# Ranking minibinder variants against dihydrofolate reductase

The target is dihydrofolate reductase from Comamonadaceae, the enzyme that reduces dihydrofolate to tetrahydrofolate. The site is a cleft of helices, strands and loops, with both hydrophobic and charged side chains.

Target sequence: MRINMIFARAANGVIGNNNRMPWHLPEDMAHFKRLTQGWPVIMGRKTWDSLPPKFRPLPGRTNIVITRQQDWKEDGAEPAASLADALSLCGQSEEVWVIGGAQIYAQAKPLAQRIEVTEIAQDFEGDAFAPPLGSEWIEAAREDHISSNGLKFSFITYDKHKGN

Starting 76-residue minibinder: SNHGYFSISNAESLVDFLLVFGIEDFFRKKGLYSRINLEELERRAREIKKNSKDYEEAAKRIYDFLEKVAEELKAQ

Computed backbone of the complex, before any changes:
């Protein structure tokens, strides 16, 4: 089973400001859908709450929500008490996708084999930051783009160095 | 330390959520998802958004379009 992380960041590492993304990038939403479609997605409770209510769960995939609240229940969500429990719910899936938030990324990074990063090629003011990627993460692919709204951005694939 | 990939707080982002995820969701809830060409419907919906004056008009016109497609499929 390959454990993937996916997130977008500004050039200065910002992923959010006051509980929202500081940019508008519809190409990134489409990219996210293409990569995660048909696979389980794992998220924290706040990431679930950030989805518009009409679009909970994200369609076409199992939505797993990590929460310590034992009586938490939402239609379309599979609750899990921990990342380990969330991974066990994925059964025989070849891939799983960790989609946030920051605390869940930090827990998943030691376990992940691939990180898909969308990097917006400018700085933004923010109060939340992407996890640092250590030297064990090797850029395997890069696609440079210009959004229909003029923002320059890249889709970057990082693979973990094999360590054999 | 709670920012997610989909921390969405503005109306423009809600329309983009509709275009990326909402079409699939609409047809899944109606039991018609296997009978659509999703890519084609997404293309047509993006054209509707492009030709709309604001996000409210875009959302209304896209939902009207989806309802019309669903009615046509049910009539077959």
């Amino acid at each position: 089973m390959r454990i993937n992380m996916i997130f977008a960041r500004a050039a200065n590492g910002v992923i959010g400001n006051n509980n929202r993304m500081p940019w508008h990038l519809p190409e990134d939403m489409a990219h996210f859908k293409r990569l995660t479609q048909g696979w389980p997605v794992i998220m924290g409770r706040k990431t679930w709450d950030s989805l518009p209510p009409k679009f909970r769960p994200l369609p076409g995939r199992t939505n797993i929500v990590i929460t310590r609240q034992q009586d938490w229940k939402e239609d379309g969500a599979e609750p899990a008490a921990s990342l380990a429990d969330a991974l066990s719910l994925c059964g025989q899936s070849e891939e799983v996708w960790v989609i946030g938030g920051a605390q869940i990324y930090a827990q998943a990074k030691p376990l992940a084999q691939r990180i898909e990063v969308t990097e917006i090629a400018q700085d933004f003011e923010g109060d939340a930051f992407a996890p640092p990627l250590g030297s064990e993460w090797i850029e395997a692919a890069r696609e440079d783009h210009i959004s229909s709204n003029g923002l320059k951005f890249s889709f970057i694939t990082y693979d973990k160095h094999k360590g054999n | 330390s709670n920012h997610g990939y989909f921390s969405i707080s503005n109306a423009e982002s809600l329309v983009d959520f509709l275009l990326v995820f909402g079409i699939e969701d609409f047809f899944r809830k109606k039991g018609l998802y296997s009978r659509i060409n999703l890519e084609e419907l997404e293309r047509r919906a993006r054209e509707i958004k492009k030709n709309s004056k604001d996000y409210e008009e875009a959302a209304k016109r896209i939902y009207d379009f989806l309802e019309k497609v669903a009615e046509e499929l049910k009539a077959q």

Every structure and binding effect here comes from computation, not measurement. Each design is compared with the parent sequence, meaning the best one so far, and all mutations are in the binder.

## 1. E24R and L38Q

Binder E24, in helix 1, forms a salt bridge with target K33 and rests against P59, while L38, in helix 2, only grazes K33. With E24R and L38Q, predicted affinity falls.

The variant cannot be placed reliably, so its contacts are unknown. Arginine may repel target K33, but L38Q could also contribute.

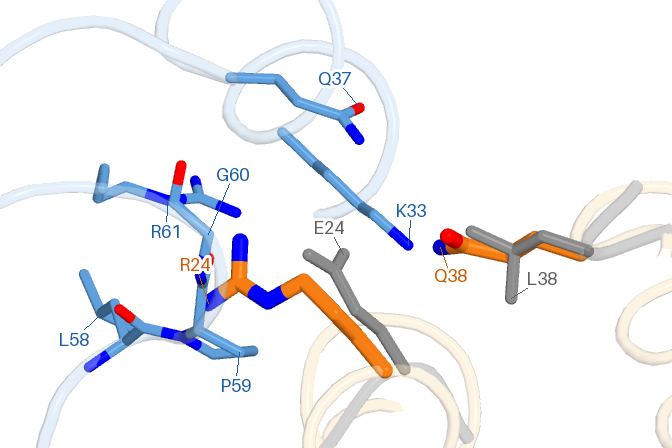
E24R and L38Q laid onto the parent's pose near target K33 and P59, with old side chains gray, new ones orange and target residues blue. Dashes in these pictures mark polar contacts in a single prediction; only those that persist from model to model count as bonds in the text.

## 2. S13E

S13E lengthens a helix 1 serine that hardly reaches target H24 and M29. The modelled interface improves greatly, and S13E joins the parent sequence.

E13 lies against target H24, probably thanks to its extra reach. Binder F6 and I8 also gain contacts with target M29 and F55, respectively, although two contacts with target N19 disappear.

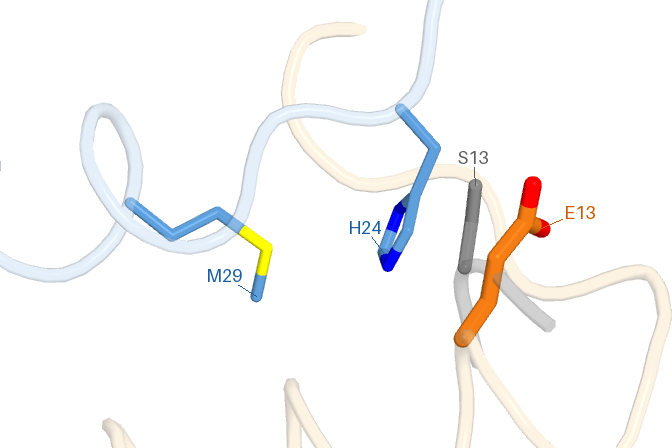
S13E beside target H24 and M29.

## 3. L18I and D25A

In helix 1, L18 touches target F55, and D25 touches F55 and P59. Predicted affinity rises sharply with L18I and D25A, and both are carried forward.

The new residues keep those partners, while binder Y5 gains hydrogen bonds to the backbone of target D28 and I99. Removing a carboxylate from a nonpolar patch plausibly lowers the cost of shedding water, though neither mutation is tested alone.

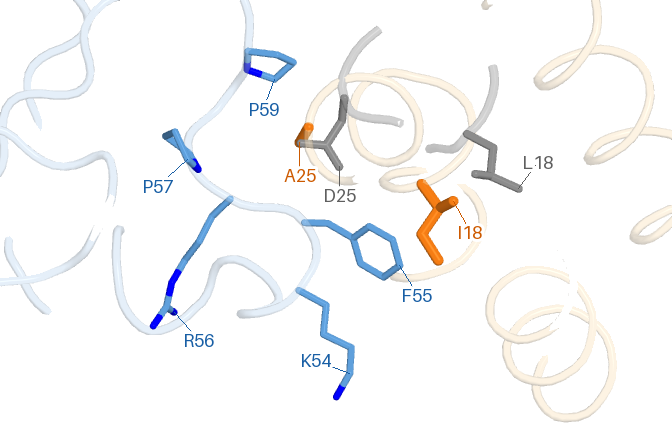
L18I and D25A near target F55 and P59.

## 4. F21N and K29R

Binder F21 sits among target M29, F32, K33, L58, P59 and R61. Farther along helix 1, K29 hydrogen-bonds to the backbone of target P53 and R56. Predicted binding is reduced by F21N with K29R.

N21 retains only target L58 and a hydrogen bond to R61. R29 keeps the bond to target R56, loses P53 and meets K54. The likeliest cost is leaving a hydrophobic pocket underfilled.

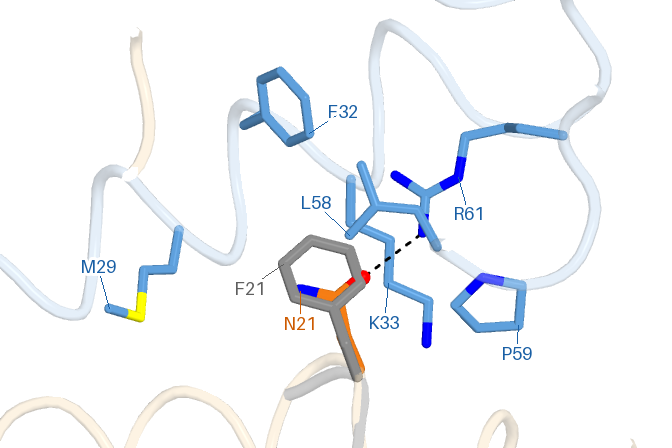
F21N among target M29, F32, L58 and R61.

## 5. E12D

E12D shortens a helix 1 side chain lying against target H24. Predicted binding is essentially unchanged, so the parent sequence stays.

D12 still reaches the histidine, suggesting that the extra length is dispensable.

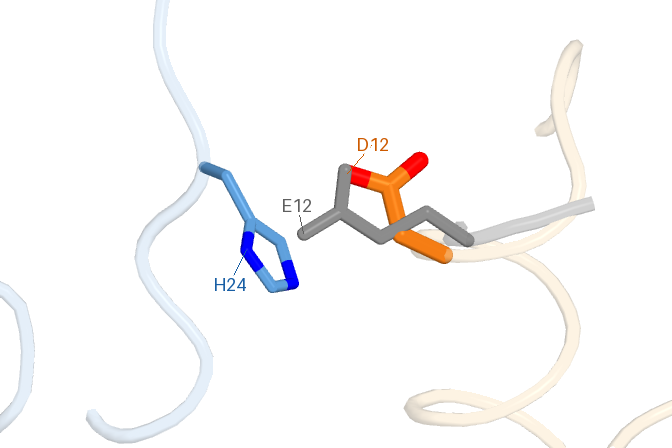
E12D next to target H24.

## 6. S7N and Y63I

S7, in the binder's N-terminal loop, hydrogen-bonds to the backbone of target N19, and Y63, in helix 3, contacts target K54. Together, S7N and Y63I are expected to enhance affinity, and both enter the parent sequence.

N7 preserves the hydrogen bond, I63 adds target F55, and binder E67 gains a salt bridge with target K54. Helix 3 may fit this target loop better, but the credit cannot be divided.

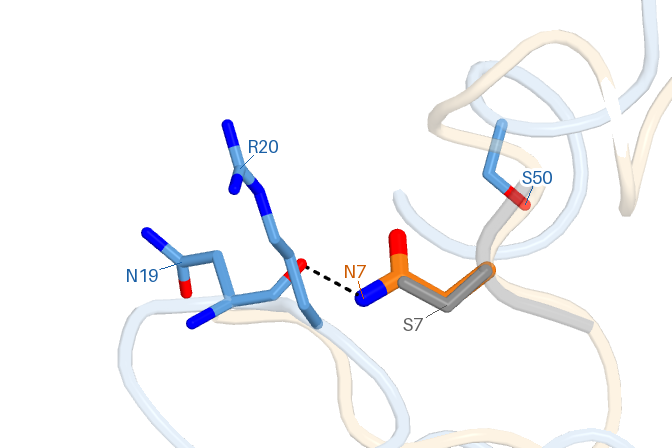
S7N near target N19, R20 and S50.

## 7. F21W and A25F

F21W and A25F enlarge two helix 1 residues, one in the pocket by target F32 and the other against target F55 and P59. The modelled interface deteriorates.

W21 loses target M29, while F25 keeps the alanine's partners. The binder shifts, and its N2 leaves target K46 and T47, perhaps because the added bulk does not fit the earlier pose.

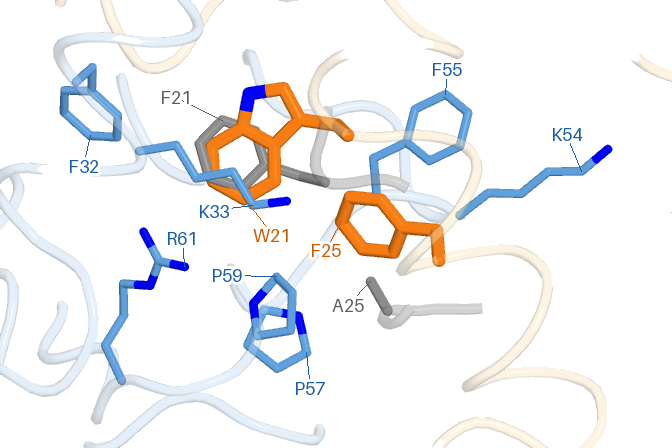
F21W and A25F with target F32, F55 and P59.

## 8. I63Q

I63Q puts a polar amide where helix 3 meets target K54 and F55. Predicted affinity holds about steady, and I63 stays.

Q63 touches only F55, so neither a hydrophobic side chain here nor its contact with K54 seems essential.

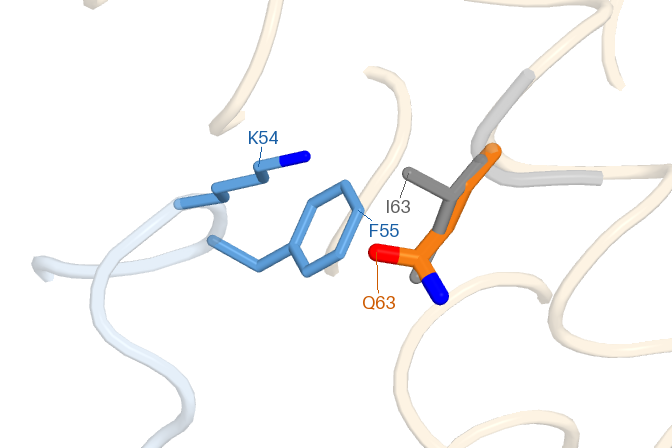
I63Q beside target K54 and F55.

## 9. S9A and D16E

Binder loop residue S9 skims target R20, while D16, in helix 1, contacts and hydrogen-bonds to target H24. S9A with D16E leaves predicted binding about the same, and neither is kept.

A9 has no consistent partner, and E16 touches H24 without the hydrogen bond. That bond may add little, as is common where water competes.

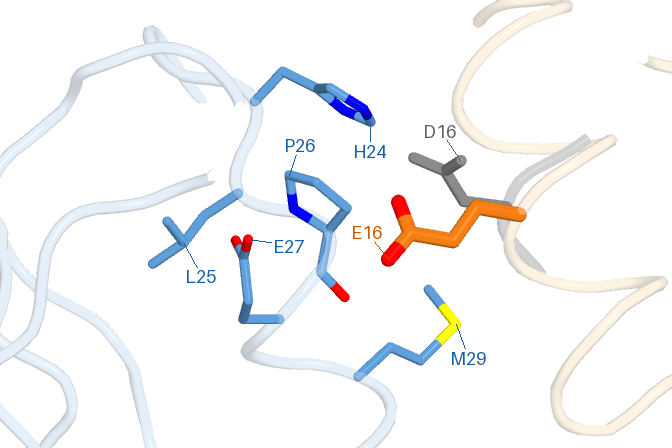
D16E near target H24, P26 and M29.

## 10. I18M and F21W

I18M changes a helix 1 contact with target F55, and F21W changes the ring between target M29, F32 and L58. Predicted affinity falls steeply.

M18 still touches F55, but W21 again loses M29. Tryptophan now appears in two weaker designs, which suggests a poor fit without isolating it.

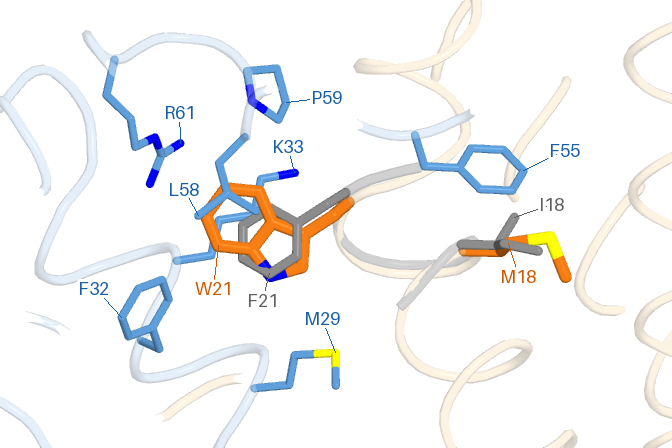
I18M and F21W among target M29, F32, F55 and L58.

## 11. E12R

E12R reverses the charge of a residue that, in the current parent sequence, touches and hydrogen-bonds to target H24. The modelled interface fares about the same, and E12 remains.

R12 keeps the contact without the bond, so charge appears unimportant here.

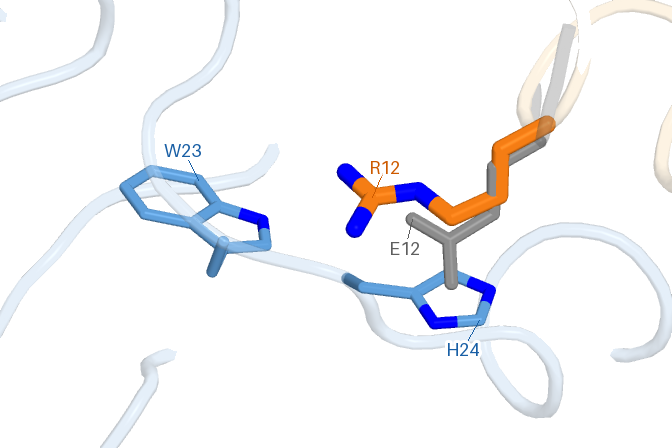
E12R beside target W23 and H24.

## 12. E13L and E24L

E13L and E24L replace two helix 1 glutamates. At this point E13 only brushes target M21, and E24 rests on target P59. The pair is expected to reduce affinity substantially.

L13 reaches target M29 and L24 keeps P59, while binder N2 loses target T47 and binder Y5 loses target I6. The leucines' own contacts do not explain the drop. Losing two negative charges near a site rich in lysine and arginine may matter.

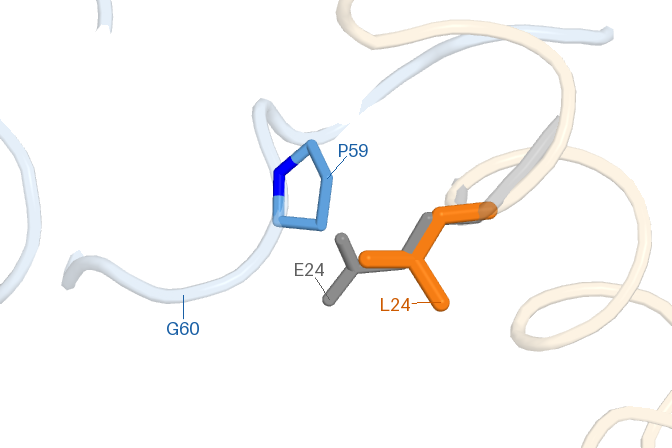
E24L near target P59 and G60.

## 13. I18M and V20M

In helix 1, I18 contacts target F55, and V20 contacts target M29 and K33, with a backbone hydrogen bond to the latter. Predicted binding is effectively unchanged with I18M and V20M, so neither is adopted.

Those contacts persist, and M20 adds target A30. Methionine seems tolerated at 18, pointing further toward F21W as the problem in design 10.

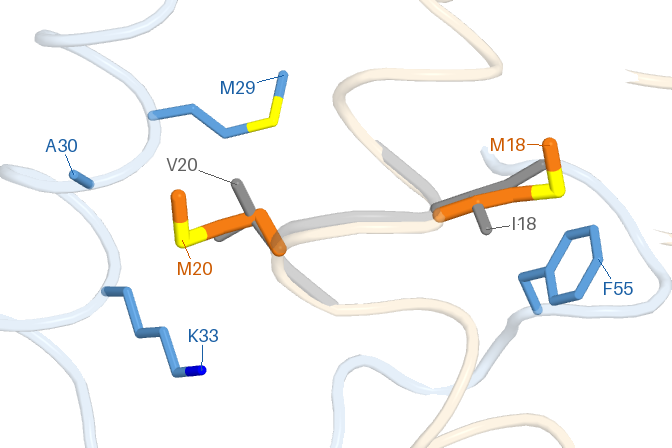
I18M and V20M with target M29, A30, K33 and F55.

## 14. E12S

E12S swaps the glutamate bonded to target H24 for a small, neutral residue. There is no clear change in predicted affinity, and the parent sequence stands.

S12 touches H24 without a hydrogen bond, and binder Y55 also reaches that histidine. Position 12 looks broadly permissive.

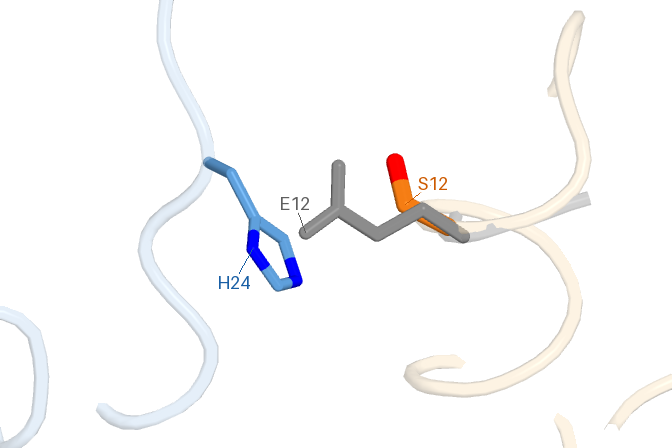
E12S next to target H24.

## 15. N2W and N7R

In the binder's N-terminal loop, N2 contacts target K46 and T47 and hydrogen-bonds to T47 and, backbone to backbone, A102. N7 bonds to the backbone of target N19. With N2W and N7R, the modelled interface deteriorates.

W2 keeps the A102 bond but trades K46 and T47 for target F7, I15, Y105 and P131. R7 bonds to the backbone of target I15, and binder H3 loses target I15 and A128. Rearranging the loop may cost more than the new packing returns.

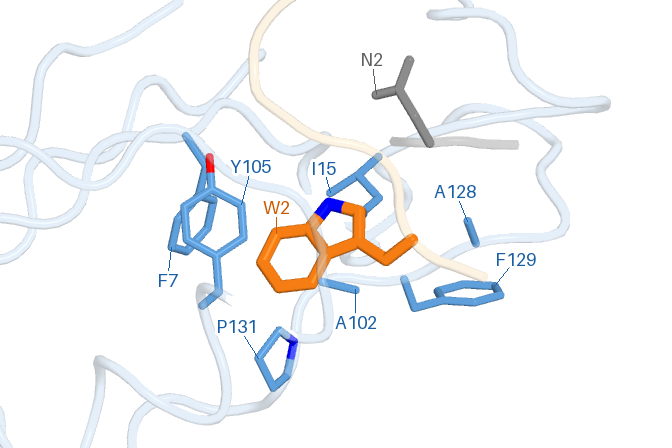
N2W near target F7, I15, Y105 and P131, with the old binder laid onto the new pose.

## 16. F6Y and F21L

Binder loop residue F6 nestles among target M29, F32, L51, L58 and I99, sharing three of those partners with F21. Predicted binding is greatly reduced by F6Y with F21L.

Y6 loses target L51, L58 and I99, and L21 loses target L58 and R61. A hydroxyl probably suits this greasy pocket poorly, and leucine may be too small to replace the ring. Either could dominate.

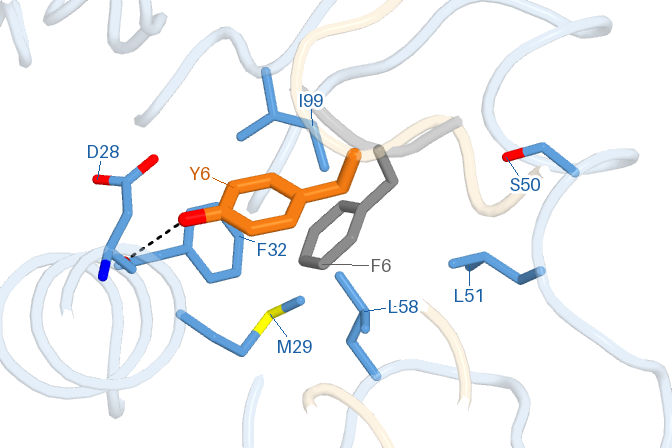
F6Y among target M29, F32, L51, L58 and I99.

## The best design and what the target wants

Design 6 is the best overall, carrying S7N, S13E, L18I, D25A and Y63I. Its predicted binding is far better than the start's, and its interface is modelled with confidence.

Final sequence: SNHGYFNISNAEELVDFILVFGIEAFFRKKGLYSRINLEELERRAREIKKNSKDYEEAAKRIIDFLEKVAEELKAQ

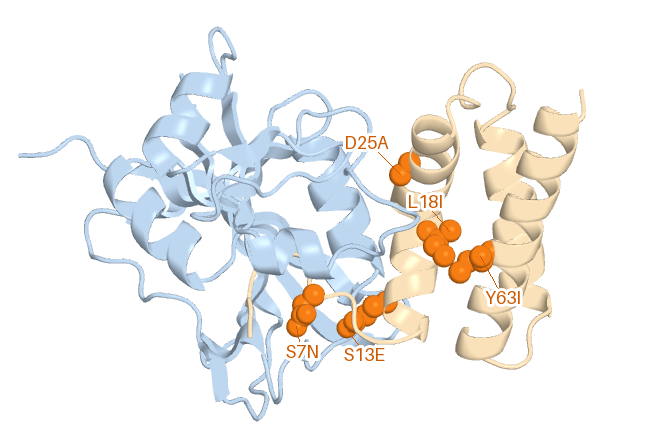
The final complex, with the target pale blue, the binder pale orange and side chains that differ from the start as orange spheres.

The predictions favor an aromatic core. Binder F6, F17 and F21 cover the surface formed by target M29, F32, L51 and L58, while Y5 hydrogen-bonds to target D28 and I99. Phenylalanine looks preferable at 6 and 21, although every replacement comes with a second mutation. The case for Y5 and F17 rests on contacts alone.

Around target F55 and P59, the favored combination is an aliphatic residue at binder position 18 and a small, uncharged one at 25. The models also favor glutamate at 13 and, less certainly, at 24, with hydrogen-bonding asparagines at 2 and 7. Positions 9, 12, 16, 20 and 63 allow some variation.

For predicted affinity, the things to avoid are resizing F21, adding polarity at 6 or 21, putting bulky residues at both 2 and 7, and stripping the two glutamates at 13 and 24.